Client: My target is the SufBD family iron-sulfur cluster assembly protein PH0883 from Pyrococcus horikoshii: MLLNGEDGSMTIKINHVKEYEALVEIYKKEGLDTSLFGNRIAAIIISGDKIIGLNSVPGVKIRGEEVENGVKADIEIADNVKLPFPIHLCTGYLRSEGYQKVIFNIKIGKNSIVKFTSHCIFPYAKDFSHEALTSIKVGENSWVSYEDEHIHGEGVRMISKTEIELNKNARYTGKFSLTKHRAKELKLEMIANLGERSVLELESKVKAVKDDSVEVREVAYLKGAYSRANLKSTVIAFDEARANVVNEAYGFGDYAKGHVECHEIVKGNADVQTVPLLRVKNDKAELTHEASIGRINEAQLMQLMAKGLTDEEATELIIRGLLGEY

The starting binder is this nanobody: EVQLVESGGGLVQPGGSLTLSCAASGFTFSKYTLGWYRQAPGKKRELVAGIVRGGTTFYMDSVEGRFTISRDNAKNSVYLQMNSLRAEDTAVYYCAAKIWEWPNWDYWGQGTLVTVSS

Predicted structure:
């Protein structure tokens, strides 16, 4: 619970206490970190079109505006800020049907180190559309990590667009994960512009099942000299799911280096297409691509099941082996 | 109508042999992975042996070397040859079929009892 006190910088909106408590219980049930609701955590907690929690800490200013069908938030990190705890972005929708739009504008100053932990919480959604627009500008010499894990019901249609701007010597590490809950319909787009000596690392993992439809597009413009990008997309597709993954890297800067990895694991009749698009625009730039396509092998599955694993357990073990995950 | 019908169960002394048979109808047998499961009183059902579409076989550790699964796609039948039987092999044996890509076994037989007792 967020409190607005002289030393806590916590905000409580009494009319939303039940929704706030419901989100905390969902985090607990799903094994997410409930300490993110602590009073020392800079945070914005959204439910529907309402801001139900808001906390700023020294060096971090969060301003939210309730708008039609959603929230617009501006998050500003000052120069020379090194936070010991993550900044928490919680976007909830606890009804079964509707529409939500969220806009985050994030600006990080110079020489700062910050981590964002973001969760979208839509556990009861049966017919729900979510649109997210995120702009992230990272100042010189700053290091940002952004971890995004989602909890979805069976009927979420999500469009997410993220634009990232990295200034000189800035570093951004981003992770998106939707592997434990239904994707249904998912469109992800991440576009990054890299300045001199900046470093981008993006990783996305999506599991598509049943009739799910997934589109992922990750783009790195390596504009600055010595800029570096690593884009990694992993798609696990079962049943009749469809997925399309496009990873793009454009090498403009002297000695820019980009690497694109696409990993696919397919079982059943799923249709997955991955397309690397690499454009070297400077003789001194280097762009590389790695792809792997793994199909779950019938004999390997049966061998594990004969050792006493269920089909699901054996399948999960094979997936971890193909991905190199432990 | 889909049917899996087991036969060949019965009473046998330790060290003896039995052959179980499972006759299938109502589906395209050659497209399925076949398996024999067993369930002893008070225990969970366990996969004893499996045979994939291409004929490769797999066995639980305690029966490997003693049991042999085979299939005859022309007769729509799967077999389990059980040799060197032990008291702990006493169970109801079930024939099962699945499309390997799907998580569940699609079809199950009614079971045949095998009792290993002196």
């Amino acid at each position: 619970m967020l409190l607005n006190g002289e030393d806590g910088s916590m905000t409580i909106k009494i009319n939303h206490v039940k929704e706030y408590e419901a989100l905390v219980e969902i985090y607990k049930k799903e094994g997410l970190d409930t300490s993110l609701f602590g009073n020392r955590i800079a945070a914005i907690i959204i439910s529907g079109d309402k801001i139900i929690g808001l906390n700023s800490v020294p060096g971090v200013k969060i301003r939210g505006e309730e708008v039609e069908n959603g929230v617009k938030a501006d998050i500003e990190i000052a120069d020379n800020v090194k936070l010991p705890f993550p900044i928490h972005l919680c976007t909830g929708y606890l009804r079964s049907e509707g529409y939500q739009k969220v806009i985050f504008n994030i600006k990080i100053g110079k020489n700062s180190i910050v981590k964002f932990t973001s969760h979208c919480i839509f556990p009861y959604a049966k017919d729900f559309s979510h649109e997210a627009l995120t702009s992230i500008k990272v100042g010189e010499n700053s290091w940002v990590s952004y971890e995004d894990e989602h909890i979805h019901g069976e009927g979420v249609r999500m469009i997410s667009k993220t634009e990232i701007e990295l200034n000189k010597n800035a570093r951004y590490t981003g992770k998106f994960s939707l592997t434990k809950h239904r994707a249904k319909e998912l469109k992800l787009e991440m576009i990054a512009n890299l300045g001199e000596r900046s470093v981008l690392e993006l990783e996305s993992k999506v599991k598509a099942v049943k009739d799910d439809s997934v589109e992922v597009r990750e783009v790195a413009y390596l504009k600055g000299a010595y800029s570096r990008a690593n884009l990694k997309s992993t798609v696990i597709a079962f049943d009749e799911a469809r997925a399309n993954v496009v990873n793009e890297a454009y090498g403009f800067g002297d000695y820019a280096k980009g690497h694109v990895e696409c990993h696919e694991i397919v079982k059943g009749n799923a249709d997955v297409q991955t397309v690397p698009l690499l454009r070297v625009k400077n003789d001194k730039a280097e762009l590389t691509h790695e792809a792997s396509i793994g199909r779950i092998n019938e004999a390997q599955l049966m061998q594990l099941m004969a050792k006493g694993l269920t089909d699901e357990e054996a399948t999960e073990l094979i997936i971890r082996g193909l991905l190199g995950e432990y | 109508e889909v049917q899996l019908v087991e036969s060949g169960g019965g009473l046998v002394q330790p060290g003896g042999s039995l052959t179980l048979s499972c006759a299938a109808s109502g589906f395209t047998f050659s497209k399925y992975t076949l398996g024999w499961y067993r369930q002893a009183p008070g225990k969970k059902r366990e996969l004893v042996a499996g045979i994939v579409r291409g004929g490769t076989t797999f066995y639980m550790d305690s029966v490997e070397g003693r049991f042999t699964i085979s299939r005859d796609n022309a007769k729509n039948s799967v077999y389990l040859q059980m040799n060197s039987l032990r008291a702990e092999d006493t169970a109801v044996y079930y024939c099962a079929a699945k499309i390997w890509e799907w998580p569940n076994w699609d079809y199950w037989g009614q079971g045949t009892l095998v009792t290993v007792s002196s």

Where does it sit?

Consultant: Mainly on a helical stretch of the target, from Glu298 to Asp311, with CDR3 reaching a loop at Gly268. The nanobody covers the target's Met302 and Met305 and forms salt bridges to Glu298, Lys307 and Asp311. Numbering is sequential along each chain, not by an antibody scheme. All structures here are computed, and outcomes come from comparing predictions, not measurements.

Client: How does Trp100→Lys in the binder's CDR3 affect recognition of the target?

Consultant: Predicted recognition suffers. Trp100 lies against the target's Ile296, Asn297 and Glu298, whereas the lysine mutant cannot be placed reliably. A flexible, charged chain is probably a poor substitute for that broad ring.

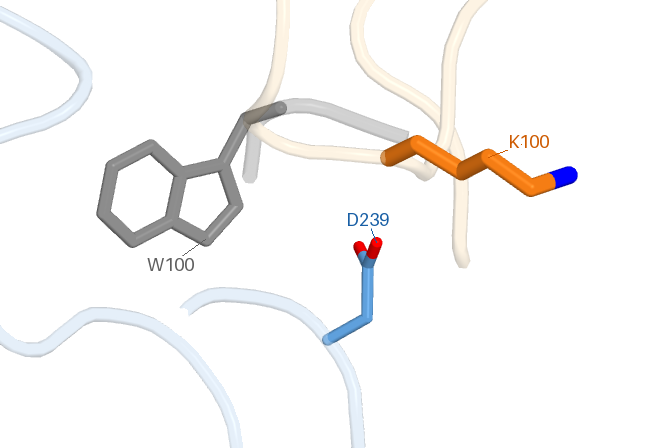
Trp100→Lys is shown near target Asp239, with the old binder laid onto the new pose, the old side chain gray, the new one orange and target residues blue. Dashes in these pictures mark polar contacts in a single prediction; the description keeps to bonds found in a majority of the models.

Client: Does Val52→Asn in CDR2 weaken the interaction?

Consultant: Yes, it is predicted to. Val52 rests on the target's Glu298 and Met302, and with asparagine the binder's position becomes uncertain. The polar amide may fit this partly greasy spot badly.

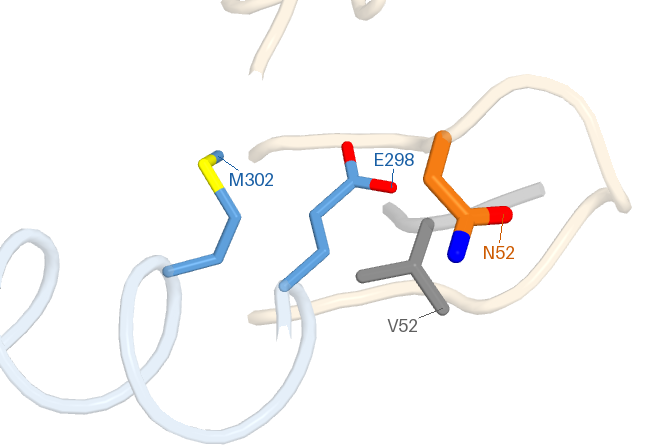
Val52→Asn is shown with target Glu298 and Met302.

Client: Does Val52→Ser weaken or strengthen the grip?

Consultant: Neither, the modelled grip is essentially unchanged. Serine leaves the target's Met302 and only grazes Glu298, which also loses its salt bridge to binder Arg53. The contacts don't explain why this costs so little. The start remains the best design so far.

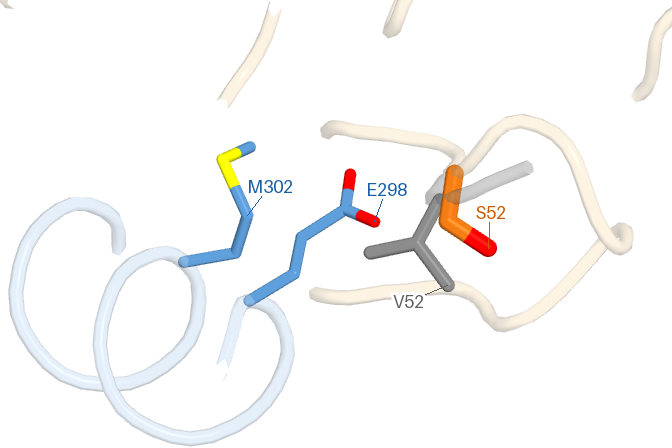
Val52→Ser is shown with target Glu298 and Met302.

Client: Suppose someone swaps in Val52→Thr. Is that an upgrade?

Consultant: Yes, a predicted upgrade, and it is carried forward. Threonine stays against the target's Glu298, though it gives up Met302. It keeps valine's branched shape, which serine and asparagine lack, and adds a hydroxyl that may suit the charged neighbour.

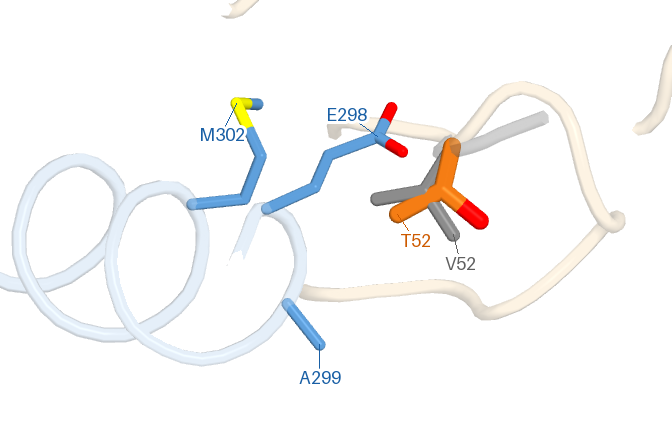
Val52→Thr is shown with target Glu298, Ala299 and Met302.

Client: Is Glu101→Asp in CDR3 likely to strengthen binding?

Consultant: No, it is expected to weaken it. Glutamate touches the target's Gly268, while aspartate contacts both Lys267 and Gly268 and adds hydrogen bonds involving the backbone. Meanwhile, binder Trp100 loses target Asn297. The shorter acid may shift CDR3 unfavourably, but the contacts alone don't settle it.

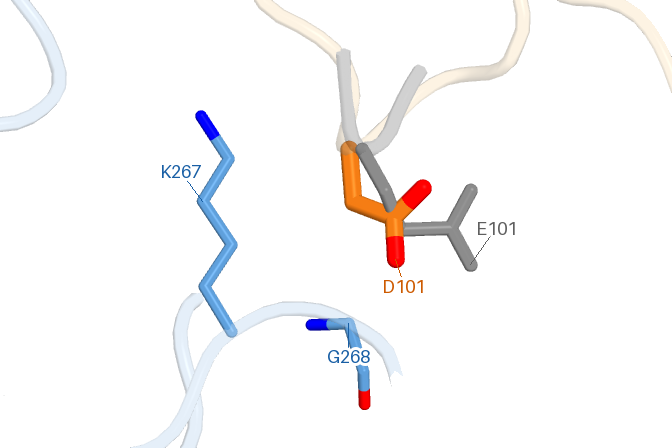
Glu101→Asp is shown with target Lys267 and Gly268.

Client: Categorise Pro103→Asn in CDR3: affinity-enhancing, affinity-reducing or affinity-neutral.

Consultant: Strongly affinity-reducing, as computed. Proline only brushes the target's Asp311, yet the mutant has no dependable docking position. Proline restricts the backbone, so its value may lie in shaping the loop.

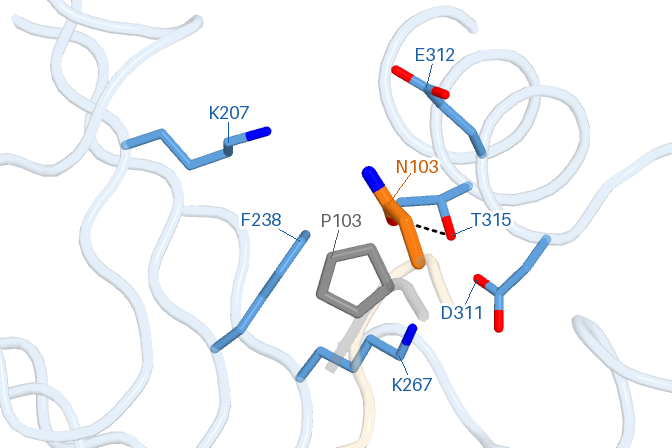
Pro103→Asn is shown near target Phe238, Asp311 and Glu312, with the old binder laid onto the new pose.

Client: What does Trp102→His, next door, do to recognition?

Consultant: Predicted recognition improves, so His102 joins Thr52 in the best design so far. Tryptophan leans on the target's Asp239, whereas histidine just skims Asp311. A smaller, more polar ring may be easier to accommodate among these acids.

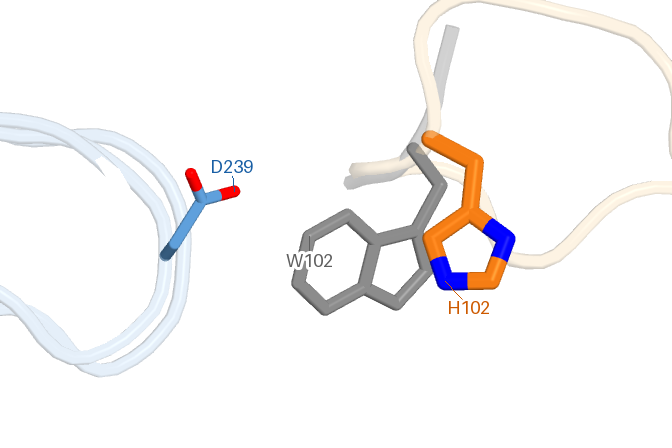
Trp102→His is shown with target Asp239.

Client: Does Arg53→Ala + Glu101→His weaken the interaction?

Consultant: No, the computed interaction is essentially unaffected, and neither mutation is kept. In CDR2, alanine gives up arginine's salt bridge, backbone hydrogen bond and packing with target Glu298. His101 lies against the target's Lys267 and Gly268 without the former backbone hydrogen bond to Lys267. Binder Trp100 and Trp105 also lose target Asn297 and Met302, respectively. Either these losses matter little or one mutation offsets the other.

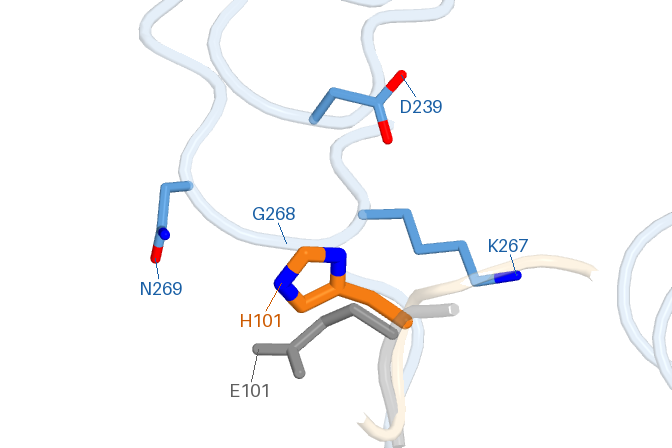
Glu101→His is shown with target Asp239, Lys267, Gly268 and Asn269.

Client: Does Glu101→Asn + Pro103→Tyr loosen or tighten the grip?

Consultant: It loosens the predicted grip. Asn101 keeps glutamate's contacts, and Tyr103 spreads over the target's Phe238, Asp311, Glu312 and Thr315, where proline hardly reaches Asp311. However, binder Trp100 loses target Asn297 and Leu301, and binder Trp105 loses Met302. The new packing may displace the rest of CDR3, though neither mutation can be blamed alone.

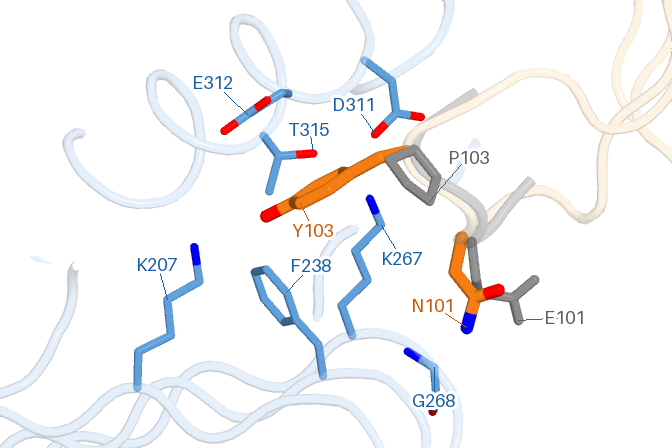
Glu101→Asn + Pro103→Tyr is shown with target Phe238, Lys267, Gly268, Asp311, Glu312 and Thr315.

Client: Would Arg53→Asn + Glu101→Lys be an upgrade?

Consultant: No, a large predicted downgrade. Arg53 holds the target's Glu298 and Glu101 meets its Lys267 and Gly268, but with both replaced no trustworthy arrangement emerges. Lysine might be repelled by target Lys267, although the two mutations' effects cannot be separated.

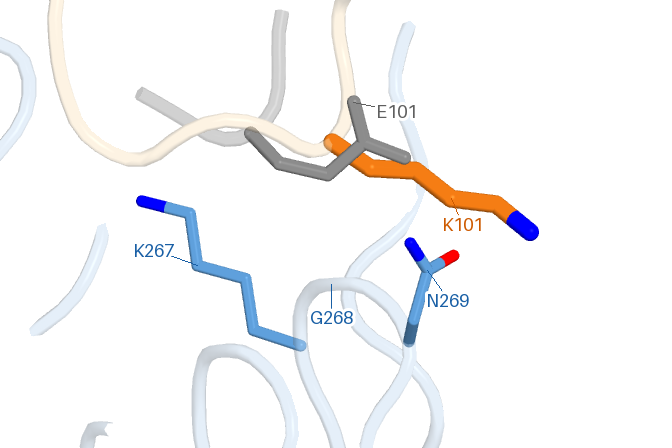
Glu101→Lys is shown with target Lys267, Gly268 and Asn269.

Client: Is Phe58→Val + Glu101→Tyr likely to strengthen binding?

Consultant: Yes, stronger binding is predicted, and both are carried forward. Where glutamate meets only the target's Lys267 and Gly268, Tyr101 also covers Asp239 and hydrogen-bonds to Glu240 and Asn269. In CDR2, Val58 retains target Met302 and Gln303 and trades Ala299 for Ala306. Binder Thr52 and Thr56 now reach Ala299, and binder Trp100 reaches Gly268. Tyrosine's ring and hydroxyl plausibly suit the polar loop while valine lets CDR2 settle closer, but the credit belongs to the pair.

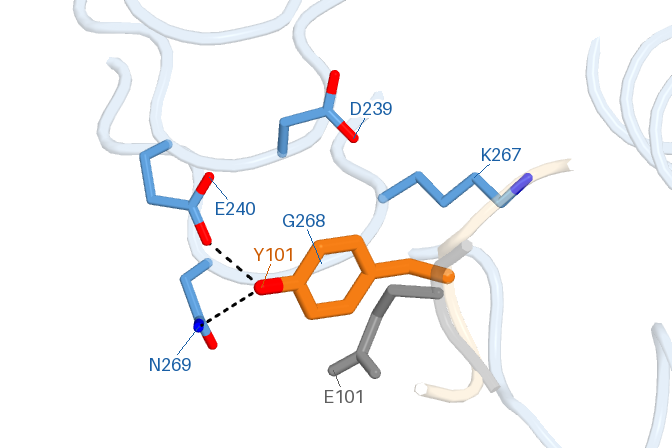
Glu101→Tyr is shown with target Asp239, Glu240, Lys267, Gly268 and Asn269.

Client: How would you categorise the effect of Trp105→Ile in CDR3 on affinity?

Consultant: Affinity-neutral in the prediction, so Trp105 stays. Tryptophan covers the target's Met302 and Met305, while isoleucine makes no lasting contact. Binder Tyr101 gains packing against target Asn269, but binder Arg53 and Val58 lose theirs against Glu298 and Ala306, respectively. The large ring seems less important than its contacts suggest.

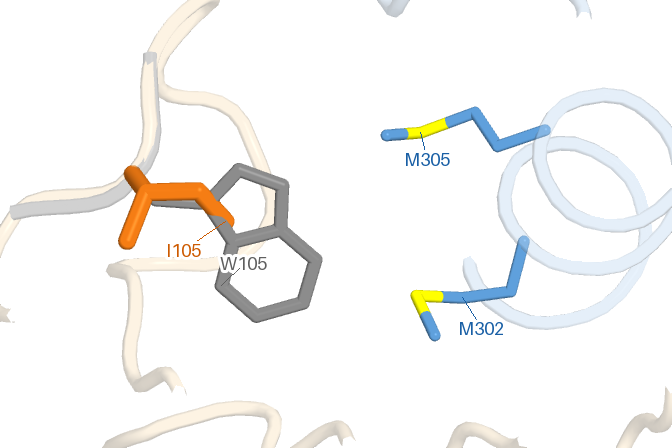
Trp105→Ile is shown with target Met302 and Met305.

Client: How does recognition respond to Trp100→Leu?

Consultant: Modelled recognition suffers badly. In the best design so far, Trp100 spans the target's Lys267, Gly268, Ile296, Glu298 and Leu301, and with leucine the binder finds no convincing placement. Hydrophobicity alone is apparently not enough, and bridging loop and helix probably takes the large ring.

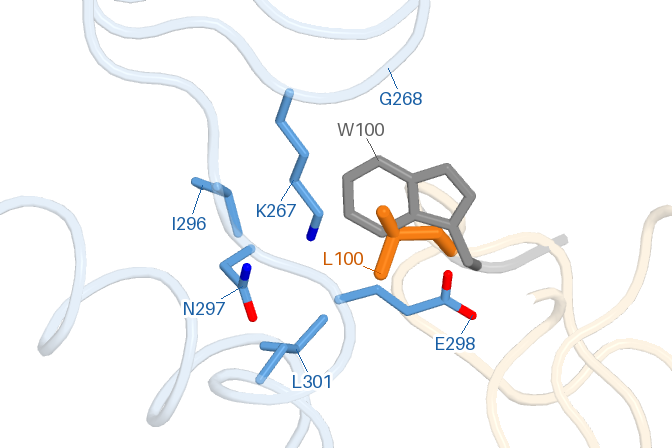
Trp100→Leu is shown with target Lys267, Gly268, Ile296, Asn297, Glu298 and Leu301.

Client: Does Arg53→Asn + Lys98→Trp weaken the interaction?

Consultant: Yes, the predicted interaction is far weaker. Asn53 lets go of the target's Glu298, and Trp98 in CDR3 exchanges a salt bridge to target Asp311 for contact with Met305. Binder Thr52, Thr56 and Val58 lose packing too, and new contacts from binder Lys44, Met60 and His102 don't compensate. Removing two positive partners of target acids is a plausible cause, though neither is tested alone.

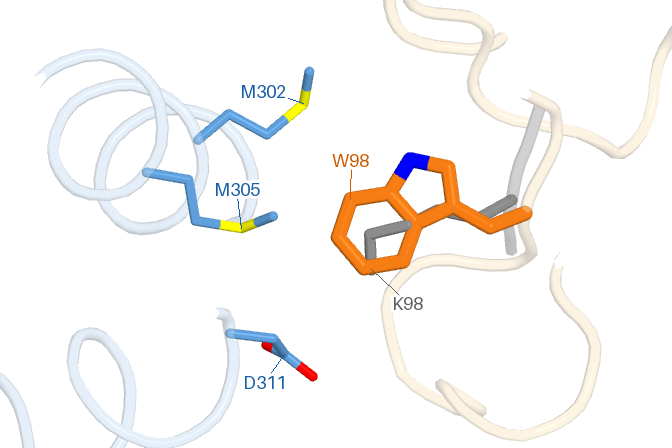
Lys98→Trp is shown with target Met302, Met305 and Asp311.

Client: Which design ranks best overall?

Consultant: The one carrying Val52→Thr + Phe58→Val + Glu101→Tyr + Trp102→His. It is predicted to be far better than the start, with moderate confidence in its interface. Its sequence is: EVQLVESGGGLVQPGGSLTLSCAASGFTFSKYTLGWYRQAPGKKRELVAGITRGGTTVYMDSVEGRFTISRDNAKNSVYLQMNSLRAEDTAVYYCAAKIWYHPNWDYWGQGTLVTVSS

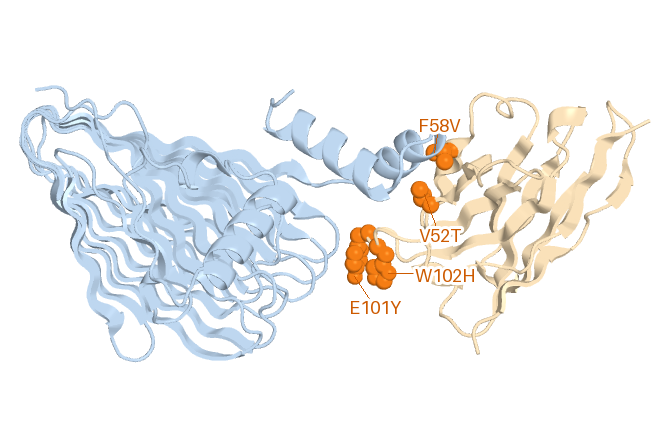
The whole final complex is shown with the target pale blue, the binder pale orange and the side chains that differ from the start as orange spheres.

Client: So what does this target want from a binder?

Consultant: The predictions favor tryptophan at binder position 100, between the target's loop and helix, and proline at 103. They prefer small, branched threonine at 52, histidine over tryptophan at 102, and compact Val58 together with Tyr101, whose ring and hydroxyl can both pack and hydrogen-bond.

Around these, binder Arg53, Lys98 and Asp61 pair with target Glu298, Asp311 and Lys307, respectively. Binder Thr33 and Leu47 sit on the helix methionines, though like Asp61 they are untested. Position 105 tolerates isoleucine, and Ala53 is tolerated alongside His101.

The predictions argue against lysine or leucine at 100, asparagine at 52 or 103, and aspartate at 101. They also disfavor Asn101 with Tyr103, and Asn53 with either Lys101 or Trp98. Extra contacts alone are a poor guide, especially when Trp100 loses some of its own.